A small domain rich in proline, alanine and cysteine gives an antibody little to hold. It has no large aromatic side chains, so a partner must work with aliphatic surface, exposed backbone and scattered polar groups. This is the problem posed by the N-terminal domain of pig insulin-like growth factor-binding protein 1.

Target sequence: QPLHCAPCSAERLALCPPVPASCPEATRPAGCGCCPTCALPLGACGVATARCARGLSCRALPGEPRPLHALTRGQGACMPA

Starting antibody Fv: VH: QVQLVQSGAEVKKPGASVKVSCKASGYTFTIYFINWMRQAPGQGLEWMGWIDPEDGTATYADKFQGRVTFTLDTSISTAYMELSRLRSDDTAVYYCARLEIGRGGFPYWGQGTLVTVSS VL: DVVMTQSPLSLPVTLGQPASISCRSSQSLLSSNGNTFLHWYLQKPGQSPQLLIYLASKRASGVPDRFSGSGSGTDFTLKISRVEAEDVGVYYCMQDLHLPFTFGQGTKLEIK

This is the structural model for those sequences.
Amino acid sequence: QPLHCAPCSAERLALCPPVPASCPEATRPAGCGCCPTCALPLGACGVATARCARGLSCRALPGEPRPLHALTRGQGACMPA
Amino acid sequence: QVQLVQSGAEVKKPGASVKVSCKASGYTFTIYFINWMRQAPGQGLEWMGWIDPEDGTATYADKFQGRVTFTLDTSISTAYMELSRLRSDDTAVYYCARLEIGRGGFPYWGQGTLVTVSS
Amino acid sequence: DVVMTQSPLSLPVTLGQPASISCRSSQSLLSSNGNTFLHWYLQKPGQSPQLLIYLASKRASGVPDRFSGSGSGTDFTLKISRVEAEDVGVYYCMQDLHLPFTFGQGTKLEIK
């Protein structure tokens, strides 16, 4: 069944934490998130890290013999999708 | 450097439509809501509504419901406001502004677009 | 709708003297996380509005410290400690906690 999202209301947006001034790129979380969060740039990522920046996805490095194992250990990299 | 640049002034006759553009730069377009305000000559500011550029969902103030439509072209980071069945009291400067999420307020405004409706 | 009421609507001030503008909202602007969603803008002649004060009391980037905001709940004040010529224009309070977003009527500040 396809998911549907409630629209982002003024009240939901009012409760969002501010994104730090030091954040180089904001992104909105997957799913129905209304609040921006700070995206990860190129570099290390995994299942427990924040999302990669726009246009990037967290992937195991080329040639990795155990891709899922690497991602669970934070040994992936944010790279172009 | 966040910038919102609007299309140029328009002169329209009653009954026509106008479409104003608002091109955003300096940030990721799909994150922040674009709001539309208008200001008739010598008058105060009036909120017309907003659009979430992530999914295109728009909300309109009741006064404009049925006559105004907000749209997007995300490939060029541009929001549009179209107002139909124009009347002389629609003569105003129309502004786009970006809502700051969490803190609120509009720290970034377009330069405004004068729409004049006269016979 | 939240009604925003400013006073005075016209404010002639002698250069170098203080100025004070009141804004009252018909509903509380305090959110459940403790922020007060009341903002002040200055619209100088021929320009777009510019944000002066956000969240009732915080100065926006580049705004001189002679501008200050105070208040909570439904009663708010913008103060200018010493009016300068570049402060001429129309001041608006605005709320963005409740849809529709609403502005005060504006206060026109002039040098007399």

All structures and binding outcomes here come from computation rather than measurement. Antibody residues carry H: for the heavy chain or L: for the light chain, target residues have no prefix, and numbering is sequential along each chain. Each candidate is built from and compared with the current lead, initially the starting design.

Is the candidate with H:Asp52Leu, H:Thr57Val and H:Ile101Tyr predicted to bind the target more strongly?

Result: No, its predicted binding is probably weaker. CDR-H2 trades polar side chains for hydrophobic ones, and CDR-H3 gains a ring. Neither this candidate nor the starting design can be placed reliably on the target, so contacts offer no explanation.

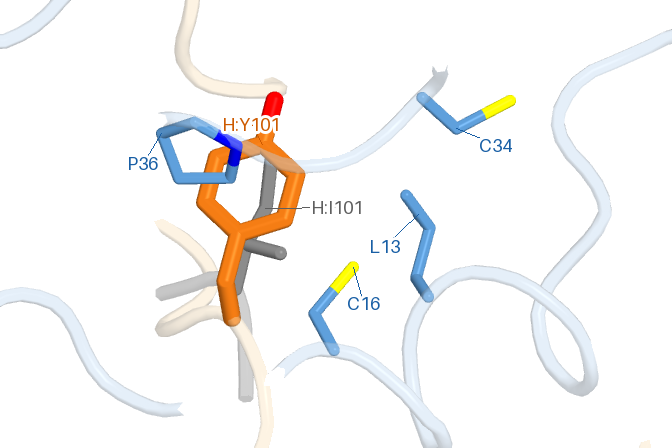
H:Ile101Tyr is shown with the old side chain in gray, the new one in orange, and target Leu13, Cys16, Cys34 and Pro36 in blue. Here and below, any dashes link polar atoms that lie close in one sampled model; the description keeps to bonds found in a majority of the models.

Do H:Phe33Val, H:Leu99Met and L:Phe37Met bring a predicted gain in affinity?

Result: No, computed affinity falls. CDR-H1 and CDR-L1 each lose an aromatic ring, which may remove useful packing surface, although the binding geometry remains unsettled.

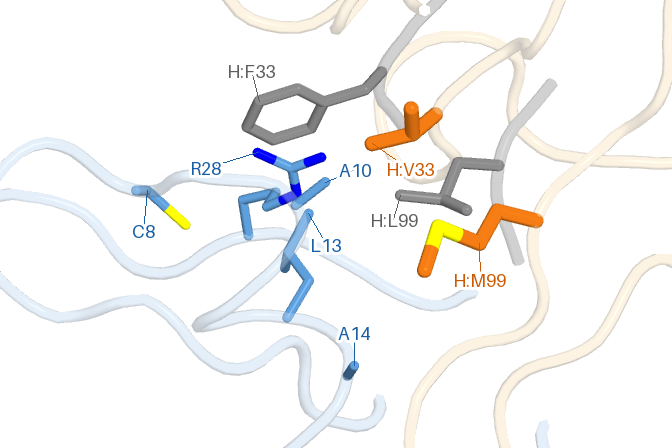
H:Phe33Val and H:Leu99Met appear with target Cys8, Ala10, Leu13, Ala14 and Arg28.

Is the candidate with H:Ile31Phe, H:Phe33Tyr and L:Phe37Tyr a weaker or stronger partner for the target?

Result: Weaker, by prediction. An extra ring in CDR-H1 and hydroxyls on two existing rings still yield no dependable arrangement of the complex.

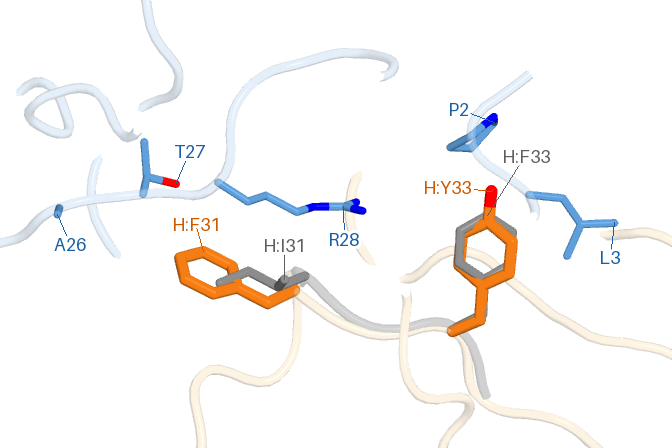
H:Ile31Phe and H:Phe33Tyr are shown with target Pro2, Leu3, Ala26, Thr27 and Arg28, the old binder overlaid on the new pose.

Claim: the candidate with H:Phe33Trp, H:Ile101Trp and H:Gly102Asp binds about as well as the current lead in the model. True or false?

Result: False; it is predicted to bind worse. The tryptophans add bulk, and aspartate puts a charge where CDR-H3 had a flexible glycine. The placement is too uncertain to show which matters.

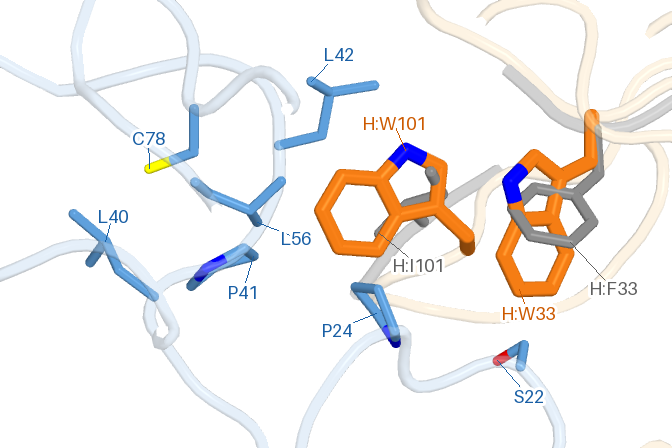
H:Ile101Trp and H:Phe33Trp appear with target Ser22, Pro24, Leu40, Pro41, Leu42, Leu56 and Cys78, the old binder overlaid on the new pose.

Is the candidate with L:Phe37Gln, L:Leu97Asn and L:His98Thr predicted to bind more strongly?

Result: No, modelled binding is weaker. Polar amides replace hydrophobic groups in CDR-L1 and CDR-L3 and may cost more to bury, but there are no trustworthy contacts to confirm this.

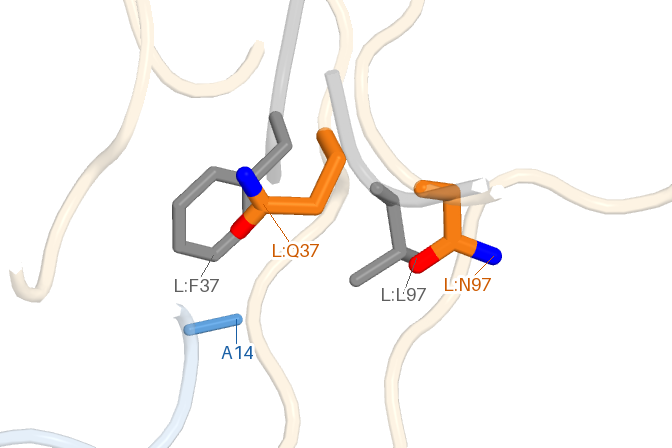
L:Leu97Asn and L:Phe37Gln are shown with target Ala14.

Do H:Phe33Met, H:Asp52Asn and H:Glu54Tyr raise predicted affinity?

Result: No, they reduce it in the model. CDR-H2 sheds two negative charges while CDR-H1 swaps a ring for a flexible chain. The complex stays poorly defined, and the effects cannot be separated.

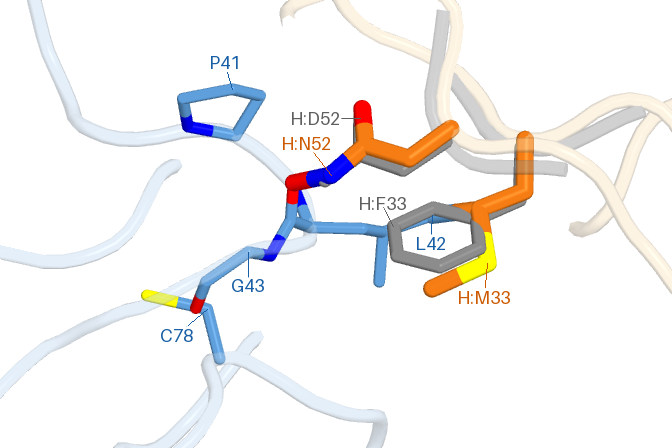
H:Phe33Met and H:Asp52Asn appear with target Pro41, Leu42, Gly43 and Cys78, the old binder superimposed on the new pose.

Do H:Ile31Glu, H:Glu54Gln and H:Thr57Tyr make a weaker or stronger partner?

Result: A weaker one is predicted. A negative charge effectively moves from CDR-H2 to CDR-H1, and CDR-H2 gains a ring. Without a credible docking geometry, the cause is unknown.

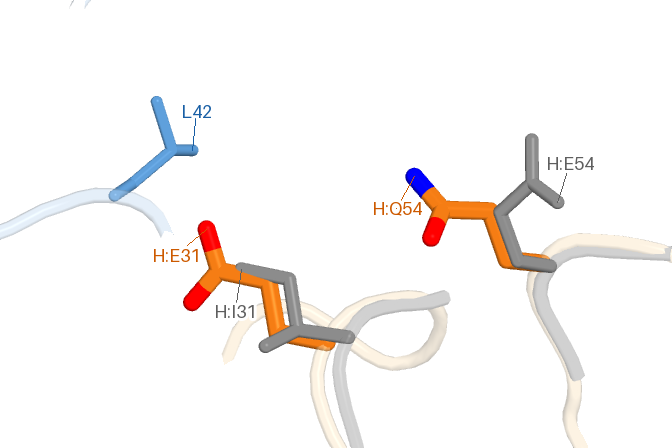
H:Ile31Glu and H:Glu54Gln appear with target Leu42, the old binder superimposed on the new pose.

Claim: H:Ile31Val and L:Ala60Phe leave predicted binding about equal to that of the current lead. True or false?

Result: False; the candidate is predicted to bind better and becomes the current lead, carrying both replacements forward. A defined interface now emerges. H:Val31 in CDR-H1 rests against Ala26, Thr27, Arg28 and Pro36, and its backbone hydrogen-bonds to Arg28. Valine keeps isoleucine's branching with one less carbon, which may let the loop settle closer. L:Phe60 in CDR-L2 makes no lasting target contact, but an indirect contribution cannot be excluded.

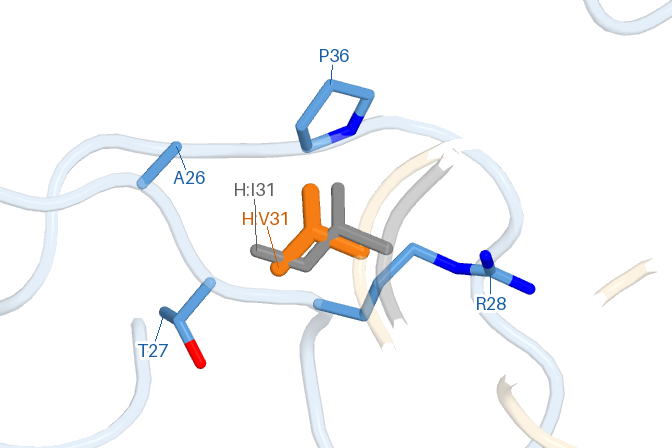
H:Ile31Val is shown with target Ala26, Thr27, Arg28 and Pro36.

Is the candidate with H:Thr28Ser, H:Trp50Tyr and L:Leu97Tyr predicted to bind more strongly?

Result: No, it is expected to bind more weakly. In the current lead, H:Trp50 of CDR-H2 lies against Ala10 and Leu13. H:Thr28 only grazes Glu25, Ala26 and Arg54, as L:Leu97 does Ala10, Glu11 and Ala14. The candidate loses its clear placement, perhaps because tyrosine covers the hydrophobic side of the target helix less fully than tryptophan.

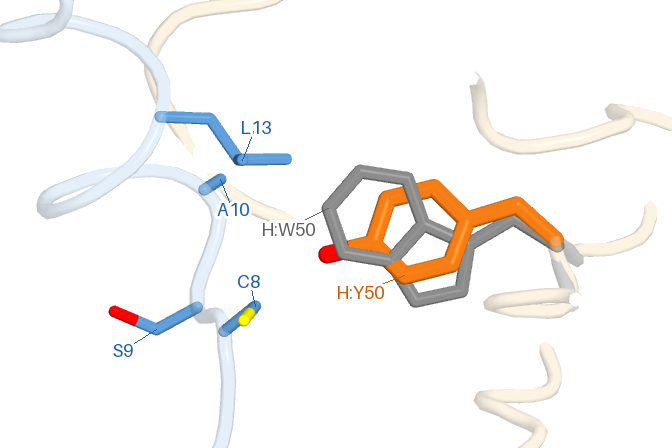
H:Trp50Tyr appears with target Cys8, Ser9, Ala10 and Leu13.

Are H:Val31Ile, H:Glu54Asp and H:Ile101Leu together a gain for computed affinity?

Result: No, predicted affinity drops sharply. In the current lead, H:Val31 meets the Ala26 to Arg28 stretch and Pro36, H:Glu54 leans on Arg28, and H:Ile101 in CDR-H3 fits against Leu13, Cys16 and Pro36. These seemingly conservative replacements leave no reliable complex. Since charge and polarity hardly change, side-chain length and branching probably matter at one or more of these positions.

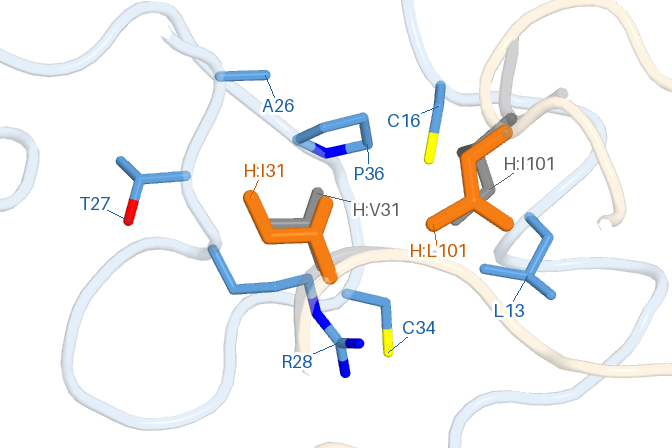
H:Val31Ile and H:Ile101Leu are shown with target Leu13, Cys16, Ala26, Thr27, Arg28, Cys34 and Pro36.

Is the candidate with L:Phe37Tyr and L:His98Lys a weaker or stronger partner?

Result: Weaker, according to the prediction. Beforehand, L:Phe37 presses on Ala14 and L:His98 skims Glu11; afterward, the antibody's position is uncertain. A hydroxyl may be unwelcome beside alanine's methyl group. That fits the earlier losses involving L:Phe37, though none tests it alone.

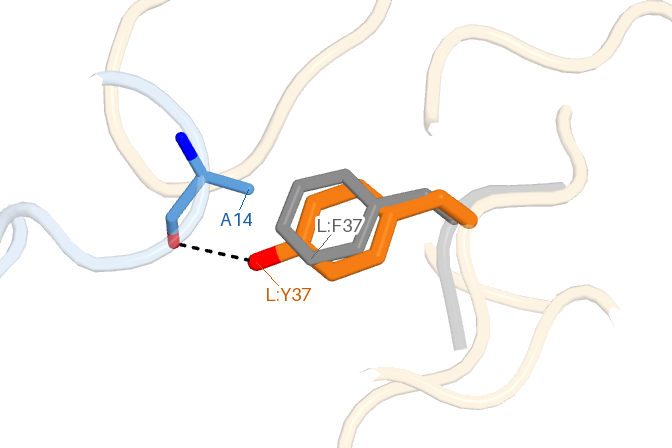
L:Phe37Tyr appears with target Ala14.

Claim: the candidate with H:Glu54Gln and H:Gly102Tyr roughly matches the current lead in modelled binding. True or false?

Result: False; predicted binding is worse. H:Glu54 sits against Arg28 in the current lead, while H:Gly102 brushes Leu13, Ala14 and Cys16. The candidate has no settled geometry. A ring may crowd the approach of CDR-H3, and removing a negative charge beside arginine may also cost something.

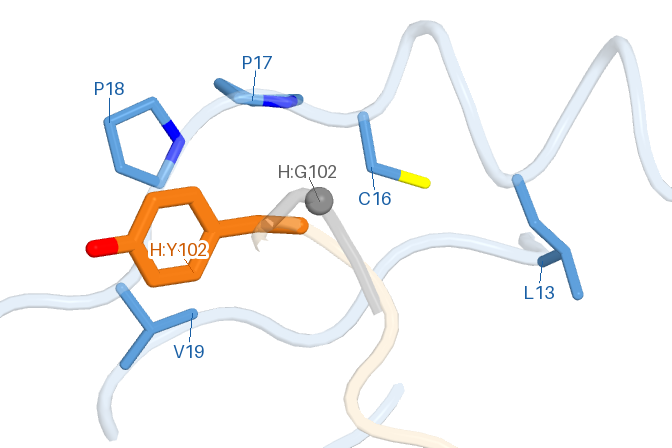
H:Gly102Tyr is shown with target Leu13, Cys16, Pro17, Pro18 and Val19.

Is the candidate with H:Glu54Tyr, H:Thr57Asn and L:Ser31Ala predicted to bind more strongly?

Result: Yes, modelled binding is stronger, and all three replacements pass into the current lead. H:Tyr54 keeps glutamate's contact with Arg28 and adds a hydrogen bond to the Pro29 backbone. Tyrosine suits such a spot because its ring can lie along arginine while its hydroxyl reaches farther. H:Asn57 now meets Pro7 and L:Ala31 lightly touches Leu15, whereas neither predecessor held a consistent contact. Any of these may contribute. H:Glu54Tyr also belongs to an earlier losing candidate, so context apparently matters.

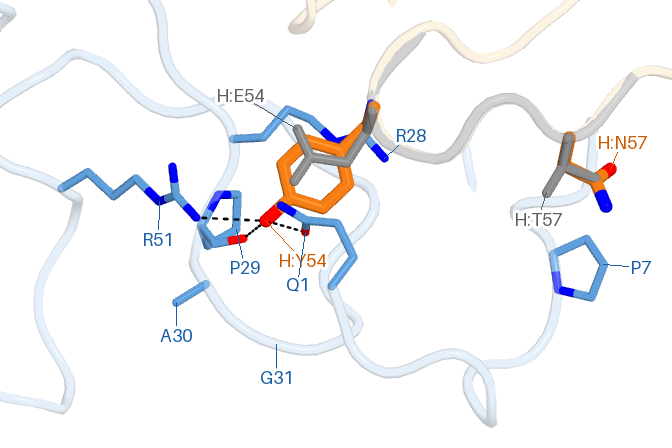
H:Glu54Tyr and H:Thr57Asn appear with target Gln1, Pro7, Arg28, Pro29, Ala30, Gly31 and Arg51.

Do L:Ala56Val, L:Lys58Asn and L:His98Lys bring a predicted gain in affinity?

Result: No, computed affinity is about the same, and the current lead stays. Neither CDR-L2 position engages the target before or after, and L:Lys98 merely skims Glu11, as histidine does. Elsewhere, H:Val31 loses its packing and hydrogen bond with Arg28, which bonds to the H:Thr30 backbone instead. H:Tyr54 gains contact with Pro2 and a hydrogen bond from its backbone to Gln1. These shifts may cancel.

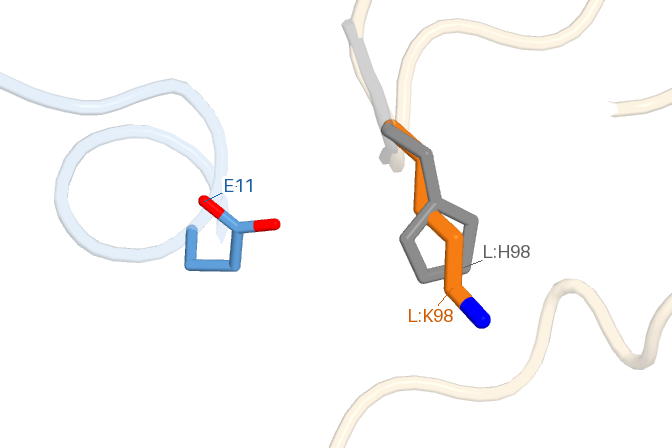
L:His98Lys is shown with target Glu11.

Do H:Phe106Leu, L:Asp96Ser and L:Phe101Ile make a weaker or stronger partner?

Result: Apparently neither, in the model, so they are not kept. H:106 has no stable contact either way, and L:96 still grazes Ala10. Isoleucine gives up the packing of L:Phe101 against Ala10, while hydrogen bonds appear from H:Tyr54 to the Gly31 backbone and from H:Asn57 to His4. The lost CDR-L3 contact may be minor or compensated.

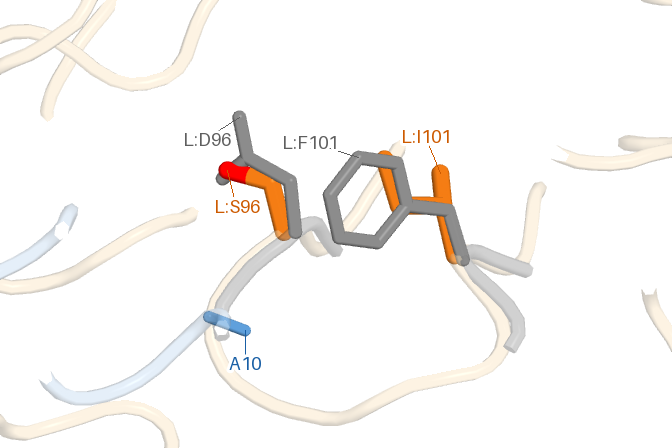
L:Asp96Ser and L:Phe101Ile appear with target Ala10.

Claim: the candidate with H:Tyr54Gln, H:Gly102Trp and L:Asn33Leu is predicted to bind about as well as the current lead. True or false?

Result: False; its computed binding is far worse. Glutamine replaces the tyrosine that engages Arg28 and Pro29. Leucine cannot reproduce the side-chain hydrogen bond to the Ala14 backbone made by L:Asn33, which also contacts Leu15. Tryptophan adds bulk where glycine passes close to Leu13, Ala14, Cys16 and Pro18. Any of these could explain why the complex is no longer well defined.

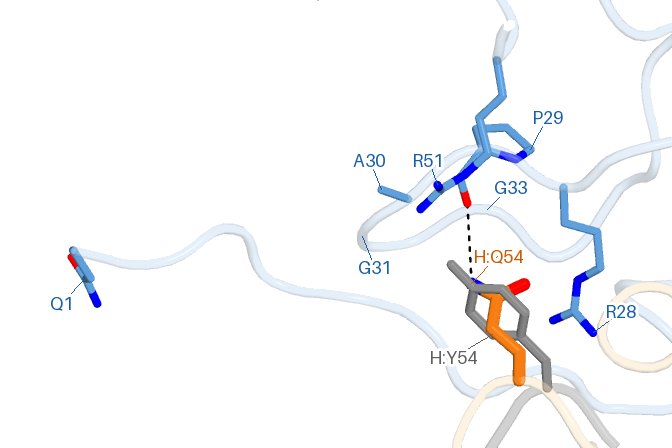
H:Tyr54Gln is shown with target Gln1, Arg28, Pro29, Ala30, Gly31, Gly33 and Arg51.

Is the candidate with H:Gly102Lys and L:Ala31Phe predicted to bind more strongly?

Result: No, it is predicted to bind much more weakly. Both replacements enlarge small residues that just reach the target, H:Gly102 between Leu13 and Pro18 and L:Ala31 at Leu15. No dependable placement survives. Crowding is a plausible cause, consistent with the losses of candidates carrying aspartate, tyrosine or tryptophan at H:102.

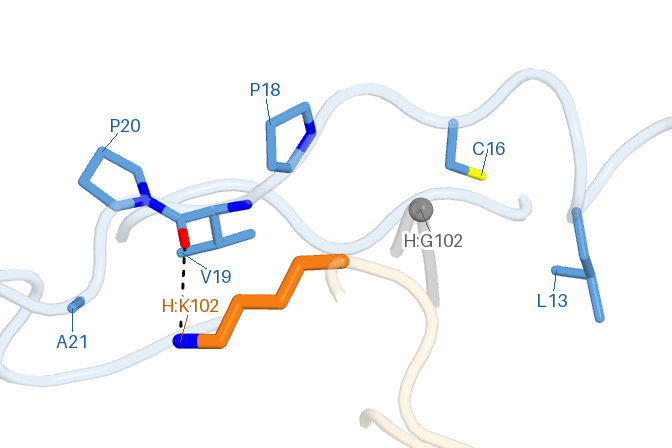
H:Gly102Lys appears with target Leu13, Cys16, Pro18, Val19, Pro20 and Ala21.

Do H:Pro53Ala, H:Pro107Phe and L:His98Lys raise computed affinity?

Result: Yes, predicted affinity improves slightly, and all three join the current lead. Neither heavy-chain position holds a target contact before or after, and L:Lys98 brushes Ala10 as well as Glu11. Elsewhere, H:Gly102 gains a backbone-to-backbone hydrogen bond with Leu13, while H:Tyr32 loses its contact with Pro36. Removing prolines from CDR-H2 and CDR-H3 may let the loops adjust, although no single replacement can be credited.

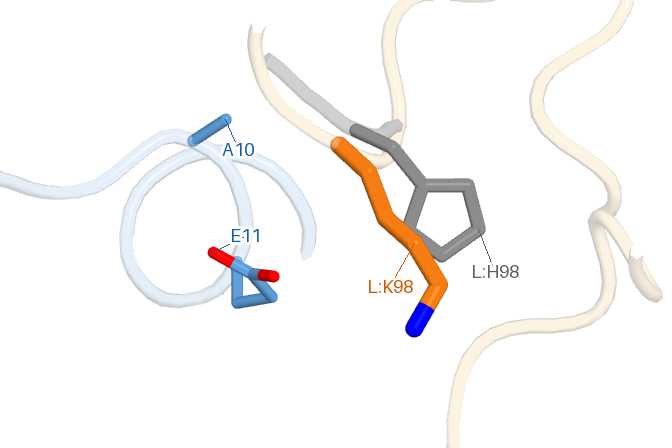
L:His98Lys is shown with target Ala10 and Glu11.

Is the candidate with L:Asn35Tyr, L:Leu99Thr and L:Phe101Val a weaker or stronger partner?

Result: Neither, by prediction, and the current lead stands. L:35 stays out of regular contact. L:Leu99 and L:Phe101 both rest on Ala10, but threonine only grazes it and valine lets go, while H:Asp55 gains contact with Leu3. This edge of CDR-L3 again seems tolerant of smaller side chains.

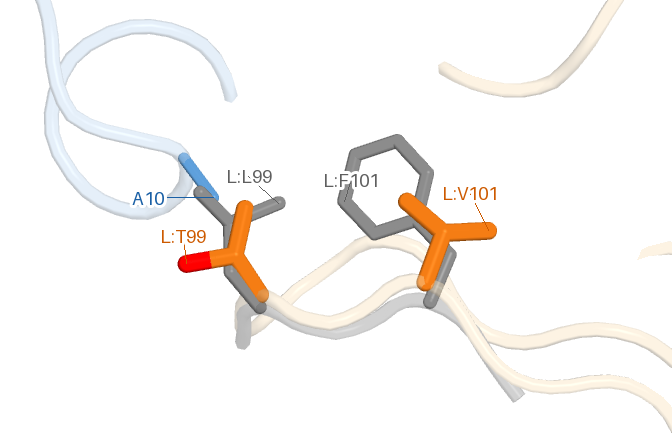
L:Leu99Thr and L:Phe101Val appear with target Ala10.

The best design overall carries H:Ile31Val, H:Pro53Ala, H:Glu54Tyr, H:Thr57Asn, H:Pro107Phe, L:Ser31Ala, L:Ala60Phe and L:His98Lys. It is predicted to bind far better than the starting design, with moderate confidence in its interface.

Final sequence: VH: QVQLVQSGAEVKKPGASVKVSCKASGYTFTVYFINWMRQAPGQGLEWMGWIDAYDGNATYADKFQGRVTFTLDTSISTAYMELSRLRSDDTAVYYCARLEIGRGGFFYWGQGTLVTVSS VL: DVVMTQSPLSLPVTLGQPASISCRSSQSLLASNGNTFLHWYLQKPGQSPQLLIYLASKRFSGVPDRFSGSGSGTDFTLKISRVEAEDVGVYYCMQDLKLPFTFGQGTKLEIK

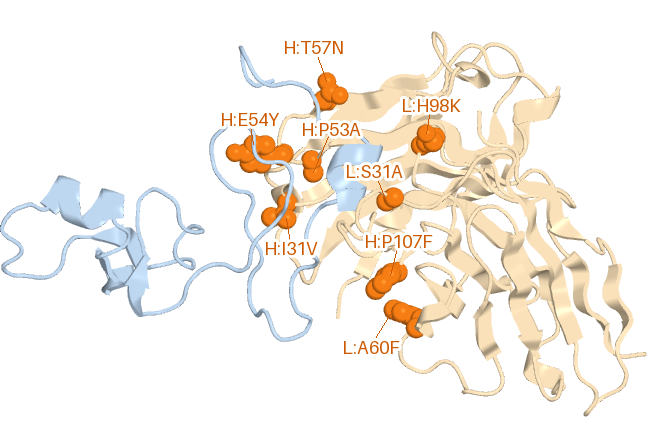
The whole final complex shows the target in pale blue and the binder in pale orange, with side chains that differ from the start as orange spheres.

The predictions favor a binder that covers the target's short helix with hydrophobic side chains. H:Trp50 lies over Ala10 and Leu13, H:Phe33 meets Leu13, L:Phe37 meets Ala14, and branched H:Ile101 spans Leu13, Cys16 and Pro36. Hydrogen bonds to the target backbone surround this patch, from H:Gly102 to Leu13, from the L:Asn33 amide to Ala14, and from H:Arg103, which also rests on Pro18, to Val19.

At the loop around Arg28, the favored combination is a compact valine at H:31, a salt bridge from H:Asp52 and an aromatic ring at H:54, with H:Tyr32 against Ala26. H:Asn57 extends the interface to Pro7. The CDR-L3 contacts with Ala10 appear more forgiving.

The predictions disfavor adding a side chain at H:102, enlarging H:31, reshaping H:Ile101, or replacing H:Phe33, H:Trp50 or L:Phe37, even with another aromatic residue. Because every candidate combines replacements, each of these preferences is an inference. Together they suggest that this target rewards close fit and backbone hydrogen bonds more than added bulk.